User: A tryptophan sits among the loops of this site on a 2Fe-2S ferredoxin-type domain-containing protein from Gammaproteobacteria. What does a minibinder need there?

Target: MAKPVFAVRLADGREARFQHAGSLLESLESQDIHIEYQCREGYCGSCRMKLREGHVHYTTEPMAWIDDDEILPCCCIPVTPLLLQ

Starting 93-residue binder: SHHQEMERLRRKARAMIEALQRQARDMRRKVLREGNPEGVRLAEELLRTLRRLRERLRRSEGGFRALIEAIKRARLGWKRRQKAAMREHRARQ

Structure prediction before any mutation:
């Protein structure tokens, strides 16, 4: 049984893998990659990051304003490998 | 407990209103710089609505779930209209 695993690369050269987690934020934090947040529910926008490559699926509709090239890791998961800011 | 849940909802409603006010003010500044009067009007409309919701929150002893839903509805309507106004403005450039 194969688990979905996606590479998540950061612009500063750090790499992580998305493993089965409730959100991209949770997965990155479990790998000691610090992401800013306040609400963790998608309304404040503090976790906002630029998505350079890839696509995400939102498990909860984001309430905060996001531009077309941005994501909220606290309420989404990857559906492809990602390249972040 | 029920008391803890009520206070959590009050804090959440306050944080949502404050976050949306910041976002609407930032948007107003952006679309003013771009010369998009419809964008400015829409951001100002949201700010007026949020002032009313903040006053409801200040007066309330309960009913915070309903208030949170009203905040969500105001934001959803604003997001759709604001994006449309920005697309139309861009198309005319």

Advisor: The structures are computed, and every verdict on binding is a prediction drawn from a modeled interface, not a measurement. The starting design cannot be placed reliably on the target.

User: What does Ala15→Ser do in the binder's first helix?

Advisor: Ala15 has no assignable contacts, and predicted binding is essentially unchanged. Placement remains uncertain, and alanine stays.

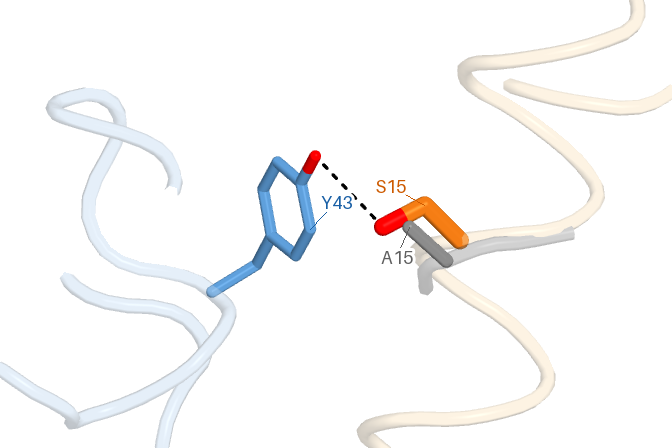
Ala15→Ser near target Tyr43, with the old side chain gray, the new one orange and target residues blue. Here and below, any dashes link polar atoms that lie close in one sampled model; the text counts only contacts that most of the models share.

User: And Ala19→Met, one turn along?

Advisor: Ala19's partners are equally uncertain. This mutant is inferior by the score and is dropped. It has no dependable pose to explain why.

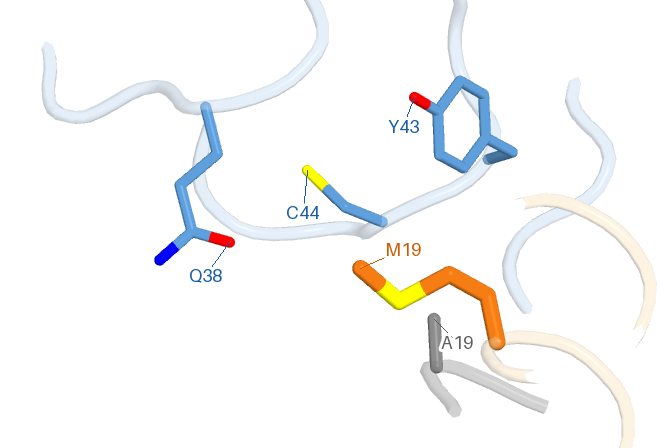
Ala19→Met beside target Gln38, Tyr43 and Cys44.

User: What about His2→Gln, at the start of that helix?

Advisor: The score rates it level with the start. Neither residue can be assigned contacts, and histidine remains.

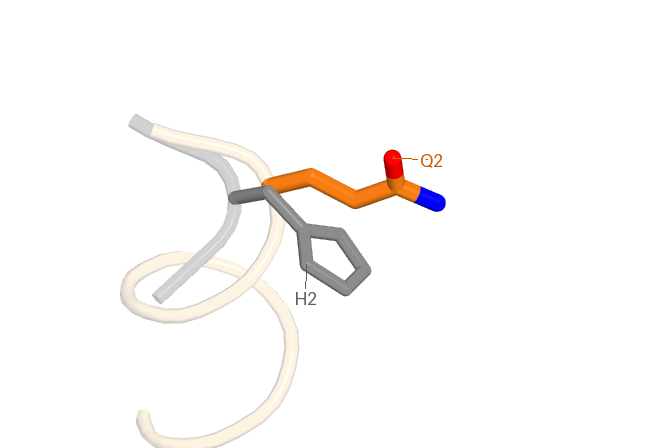
His2→Gln, with no target residue close enough to draw.

User: Does Arg73→Gln in helix 3 matter?

Advisor: Arg73 has no established partner, and predicted binding holds steady. The pose is still unresolved, so the starting design stands.

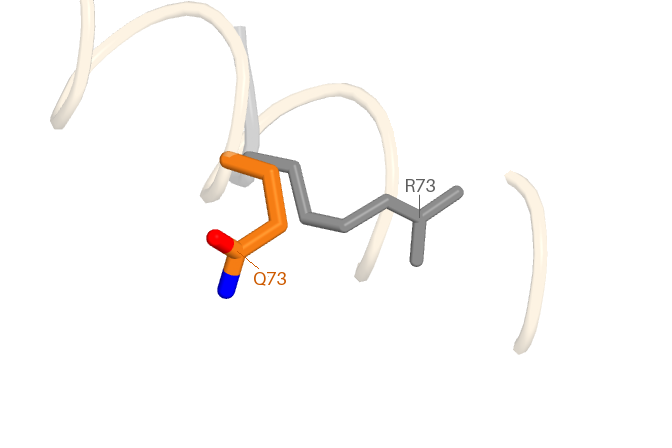
Arg73→Gln, with no target residue nearby.

User: How does Lys30→Arg in helix 1 fare?

Advisor: Lys30's contacts are unknown. The mutant is expected to be a stronger binder and becomes the best design so far. It adopts a defined pose, with Arg30 forming a salt bridge to target Asp67. Arginine's longer reach and broad charged tip may engage that carboxylate more readily.

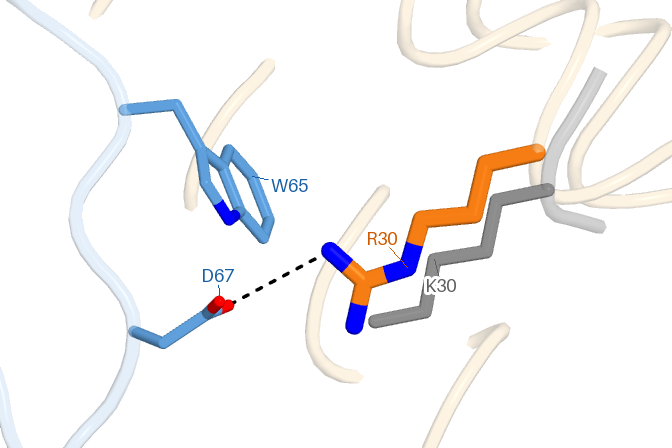
Lys30→Arg near target Trp65 and Asp67.

User: With Arg30 in place, what about Gln23→Leu?

Advisor: Gln23, in helix 1, hydrogen-bonds to the target backbone at Tyr43 and Trp65 and rests against Ala64. Predicted binding is far weaker with leucine, so glutamine stays. The pose becomes uncertain again, probably because a hydrocarbon side chain cannot make the bonds linking those two target stretches.

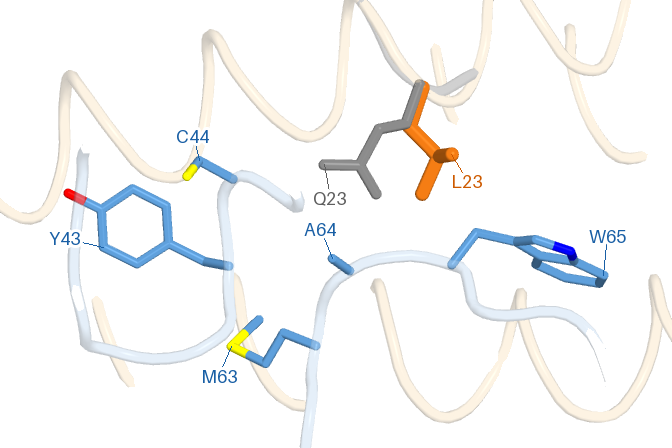
Gln23→Leu laid onto the earlier design's pose, among target Tyr43, Cys44, Met63, Ala64 and Trp65.

User: And Ile71→Met in helix 3?

Advisor: Ile71 only grazes target Met63. The mutant is superior by the score and is carried forward. Met71's own contact is just as light, but binder Leu20 and Leu76 now meet Met63, and Gln23 bonds to the target's Cys44 backbone. Binder Ala15 loses its packing against Tyr43, and Arg75 its bond to Ala64. The benefit may come from a small resettling of the interface.

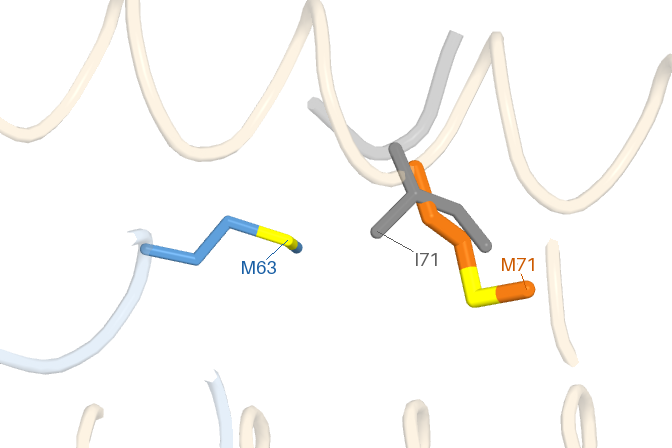
Ile71→Met beside target Met63.

User: What happens with Ala15→Ile?

Advisor: Ala15 now just brushes target Tyr43. This mutant is expected to be a much weaker binder and is discarded. Ile15 presses against target Gln38 and Tyr43, while binder Lys12 reaches Tyr43 and Arg75 regains its bond. However, binder Ala19 loses Tyr43, Leu76 loses Glu61, and Lys79 loses its bond to the Pro62 backbone. Branched bulk plausibly displaces the binder; the smaller serine is neutral, though in a design without a settled pose.

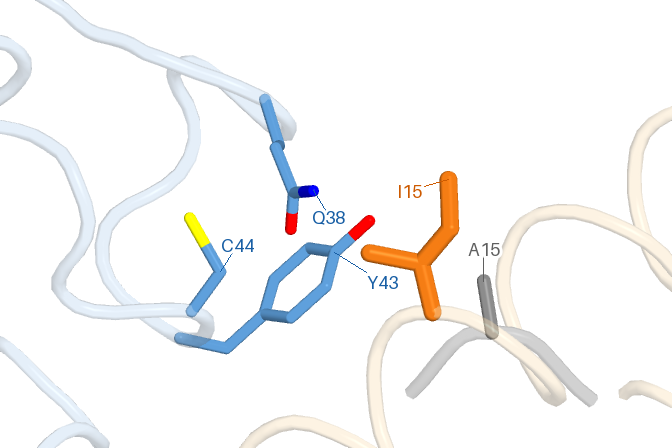
Ala15→Ile near target Gln38, Tyr43 and Cys44.

User: How about Lys72→Met in helix 3?

Advisor: Lys72 lies against target Met63. Predicted binding is weaker, so lysine is retained. Met72 keeps that contact, but binder Lys79 loses its hydrogen bond to the target's Ala64 backbone, suggesting an indirect cost.

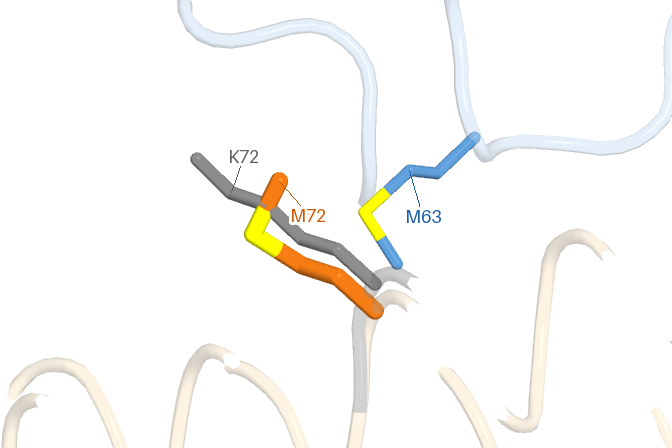
Lys72→Met beside target Met63.

User: And Arg75→Met, a turn further on?

Advisor: Arg75 leans on target Met63 and hydrogen-bonds to its backbone. Predicted binding is stronger, making this the best design so far. Met75 keeps the packing without the bond. A flexible, nonpolar side chain probably suits the target's methionine better than a partly buried charge.

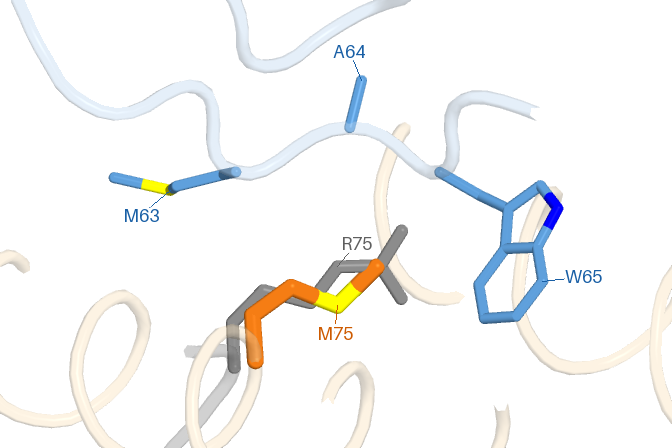
Arg75→Met with target Met63, Ala64 and Trp65.

User: What does Arg87→Asn do, late in helix 3?

Advisor: Arg87 makes only glancing contact with target Asp68. The designs are comparable by the score, and arginine stays. Asn87 has no lasting partner, but there is apparently little to lose.

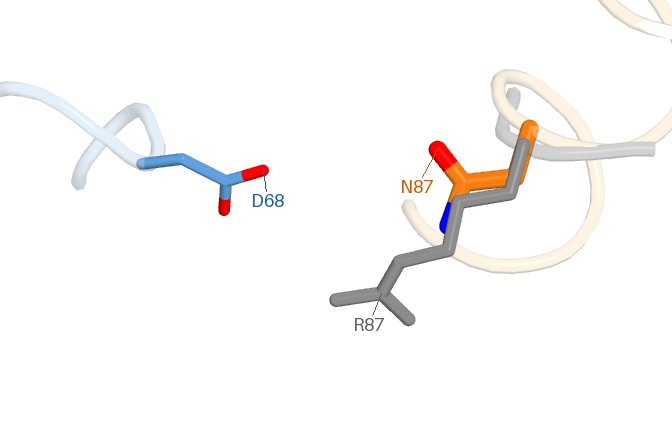
Arg87→Asn near target Asp68.

User: What about Gln82→Met in the same helix?

Advisor: Gln82 sits against target Trp65. Predicted binding is about the same, so the mutation is left out. Methionine also covers the ring, suggesting that either side chain supplies enough surface.

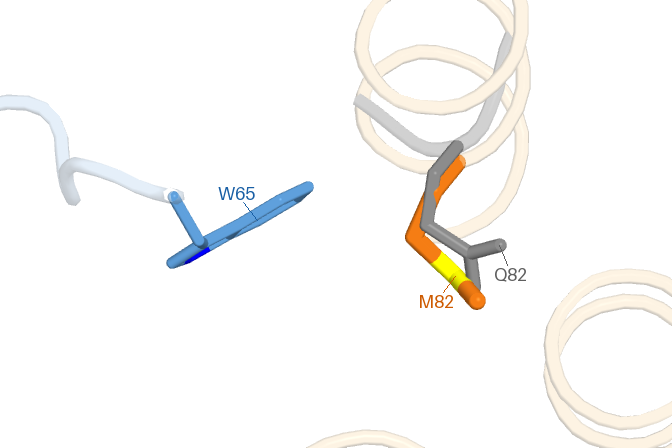
Gln82→Met beside target Trp65.

User: How does Lys72→Leu compare?

Advisor: Lys72 still contacts target Met63. The mutant is expected to bind about equally well, and lysine remains. Leu72 keeps the contact; binder Met71 gains packing with Met63 as Lys79 loses it, and Lys83 forms a salt bridge to target Asp68. These shifts may cancel. The charge at 72 seems dispensable here, although Met75 is now present, which complicates comparison with Lys72→Met.

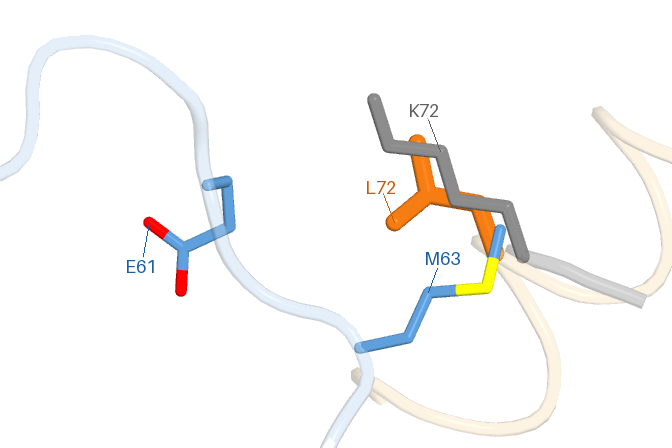
Lys72→Leu near target Glu61 and Met63.

User: And Leu76→Arg, also in helix 3?

Advisor: Leu76 rests on target Glu61. The score shows no real difference, so leucine stays. Arg76 forms a salt bridge with Glu61, perhaps offset by binder Lys79 losing its packing against target Met63 and Ala64.

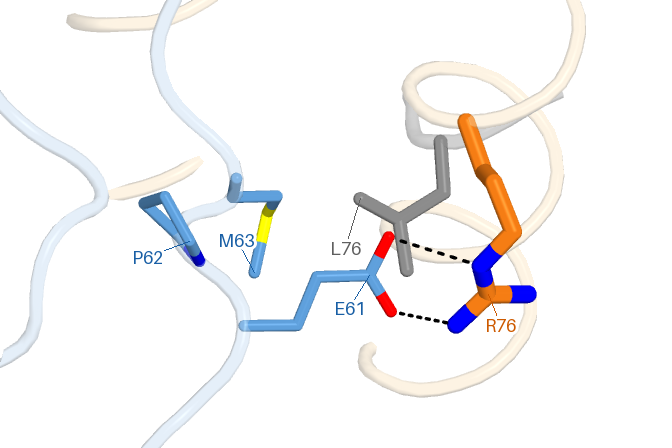
Leu76→Arg with target Glu61, Pro62 and Met63.

User: What about Leu76→Tyr?

Advisor: Starting from the same Glu61 contact, predicted binding is again similar, and the mutation is not kept. Tyr76 bonds to the target's Glu61 backbone and touches both Glu61 and Met63. The position appears to tolerate varied chemistry without rewarding extra contacts.

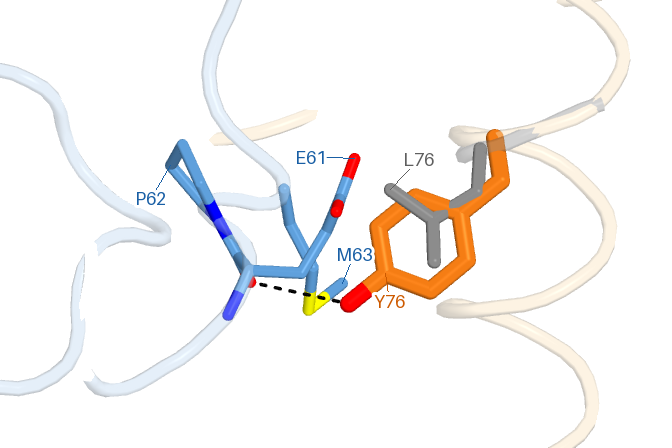
Leu76→Tyr with target Glu61, Pro62 and Met63.

User: Does Arg87→Gln change anything?

Advisor: Arg87 skims target Asp68, and the mutant is on a par by the score. Glutamine finds no steady contact, again suggesting a peripheral position. Arginine remains.

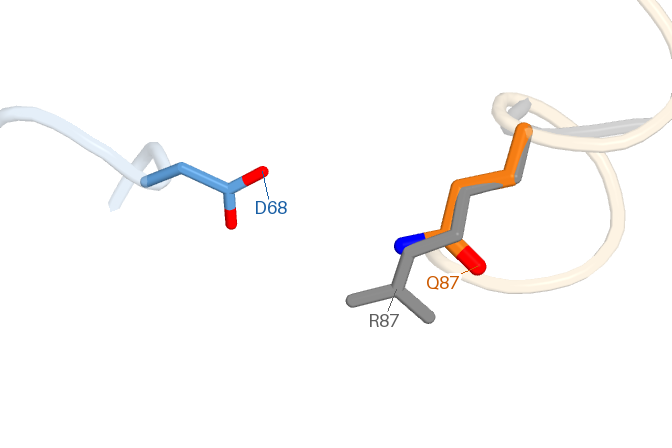
Arg87→Gln near target Asp68.

User: And Trp78→Phe in helix 3?

Advisor: Binder Trp78 nestles against target Trp65. Predicted binding hardly moves, so tryptophan stays. Phe78 preserves the contact, so a smaller aromatic ring seems sufficient.

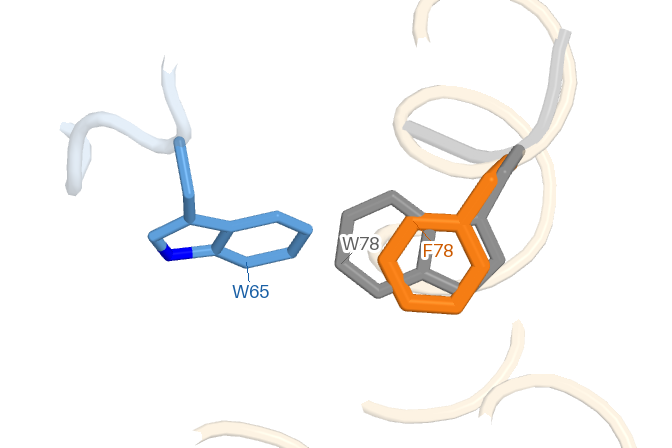
Trp78→Phe beside target Trp65.

User: Which design is best overall?

Advisor: The one carrying Lys30→Arg/Ile71→Met/Arg75→Met. It is expected to be a far stronger binder than the start, and its interface is modeled with confidence.

Its sequence: SHHQEMERLRRKARAMIEALQRQARDMRRRVLREGNPEGVRLAEELLRTLRRLRERLRRSEGGFRALIEAMKRAMLGWKRRQKAAMREHRARQ

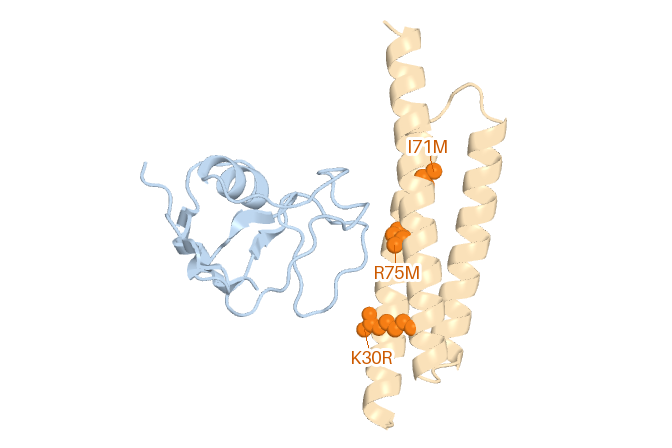
The whole final complex, with the target pale blue, the binder pale orange and the side chains of Lys30→Arg/Ile71→Met/Arg75→Met as orange spheres.

User: So what does this target want from a binder?

Advisor: The predictions favor two helices that cover the loops' nonpolar side chains and hydrogen-bond to their exposed backbone. Target Trp65 is surrounded by binder Met27, Trp78, Lys79, Gln82, Lys83 and Met86, all long or aromatic. Target Met63 meets binder Met16, Lys72, Met75 and Lys79, with methionine preferred at 75 and, apparently indirectly, at 71. Target Tyr43 lies against binder Met16 and Ala19.

Among polar contacts, the predictions favor the amide of binder Gln23 for the Tyr43 and Trp65 backbone, and Arg30 opposite target Asp67. Binder Lys79 bonds to the backbone of Pro62 and Ala64, Lys83 to that of Ile66, and Lys12 pairs with Glu41, though no mutant tests these lysines directly.

They argue against bulk at binder positions 15 and 19, against losing the hydrogen bonds at 23, and against methionine at 72, at least alongside Arg75. Positions 76, 78, 82 and 87 accept the replacements tried without gain, so an added contact is best judged by what happens across the rest of the interface.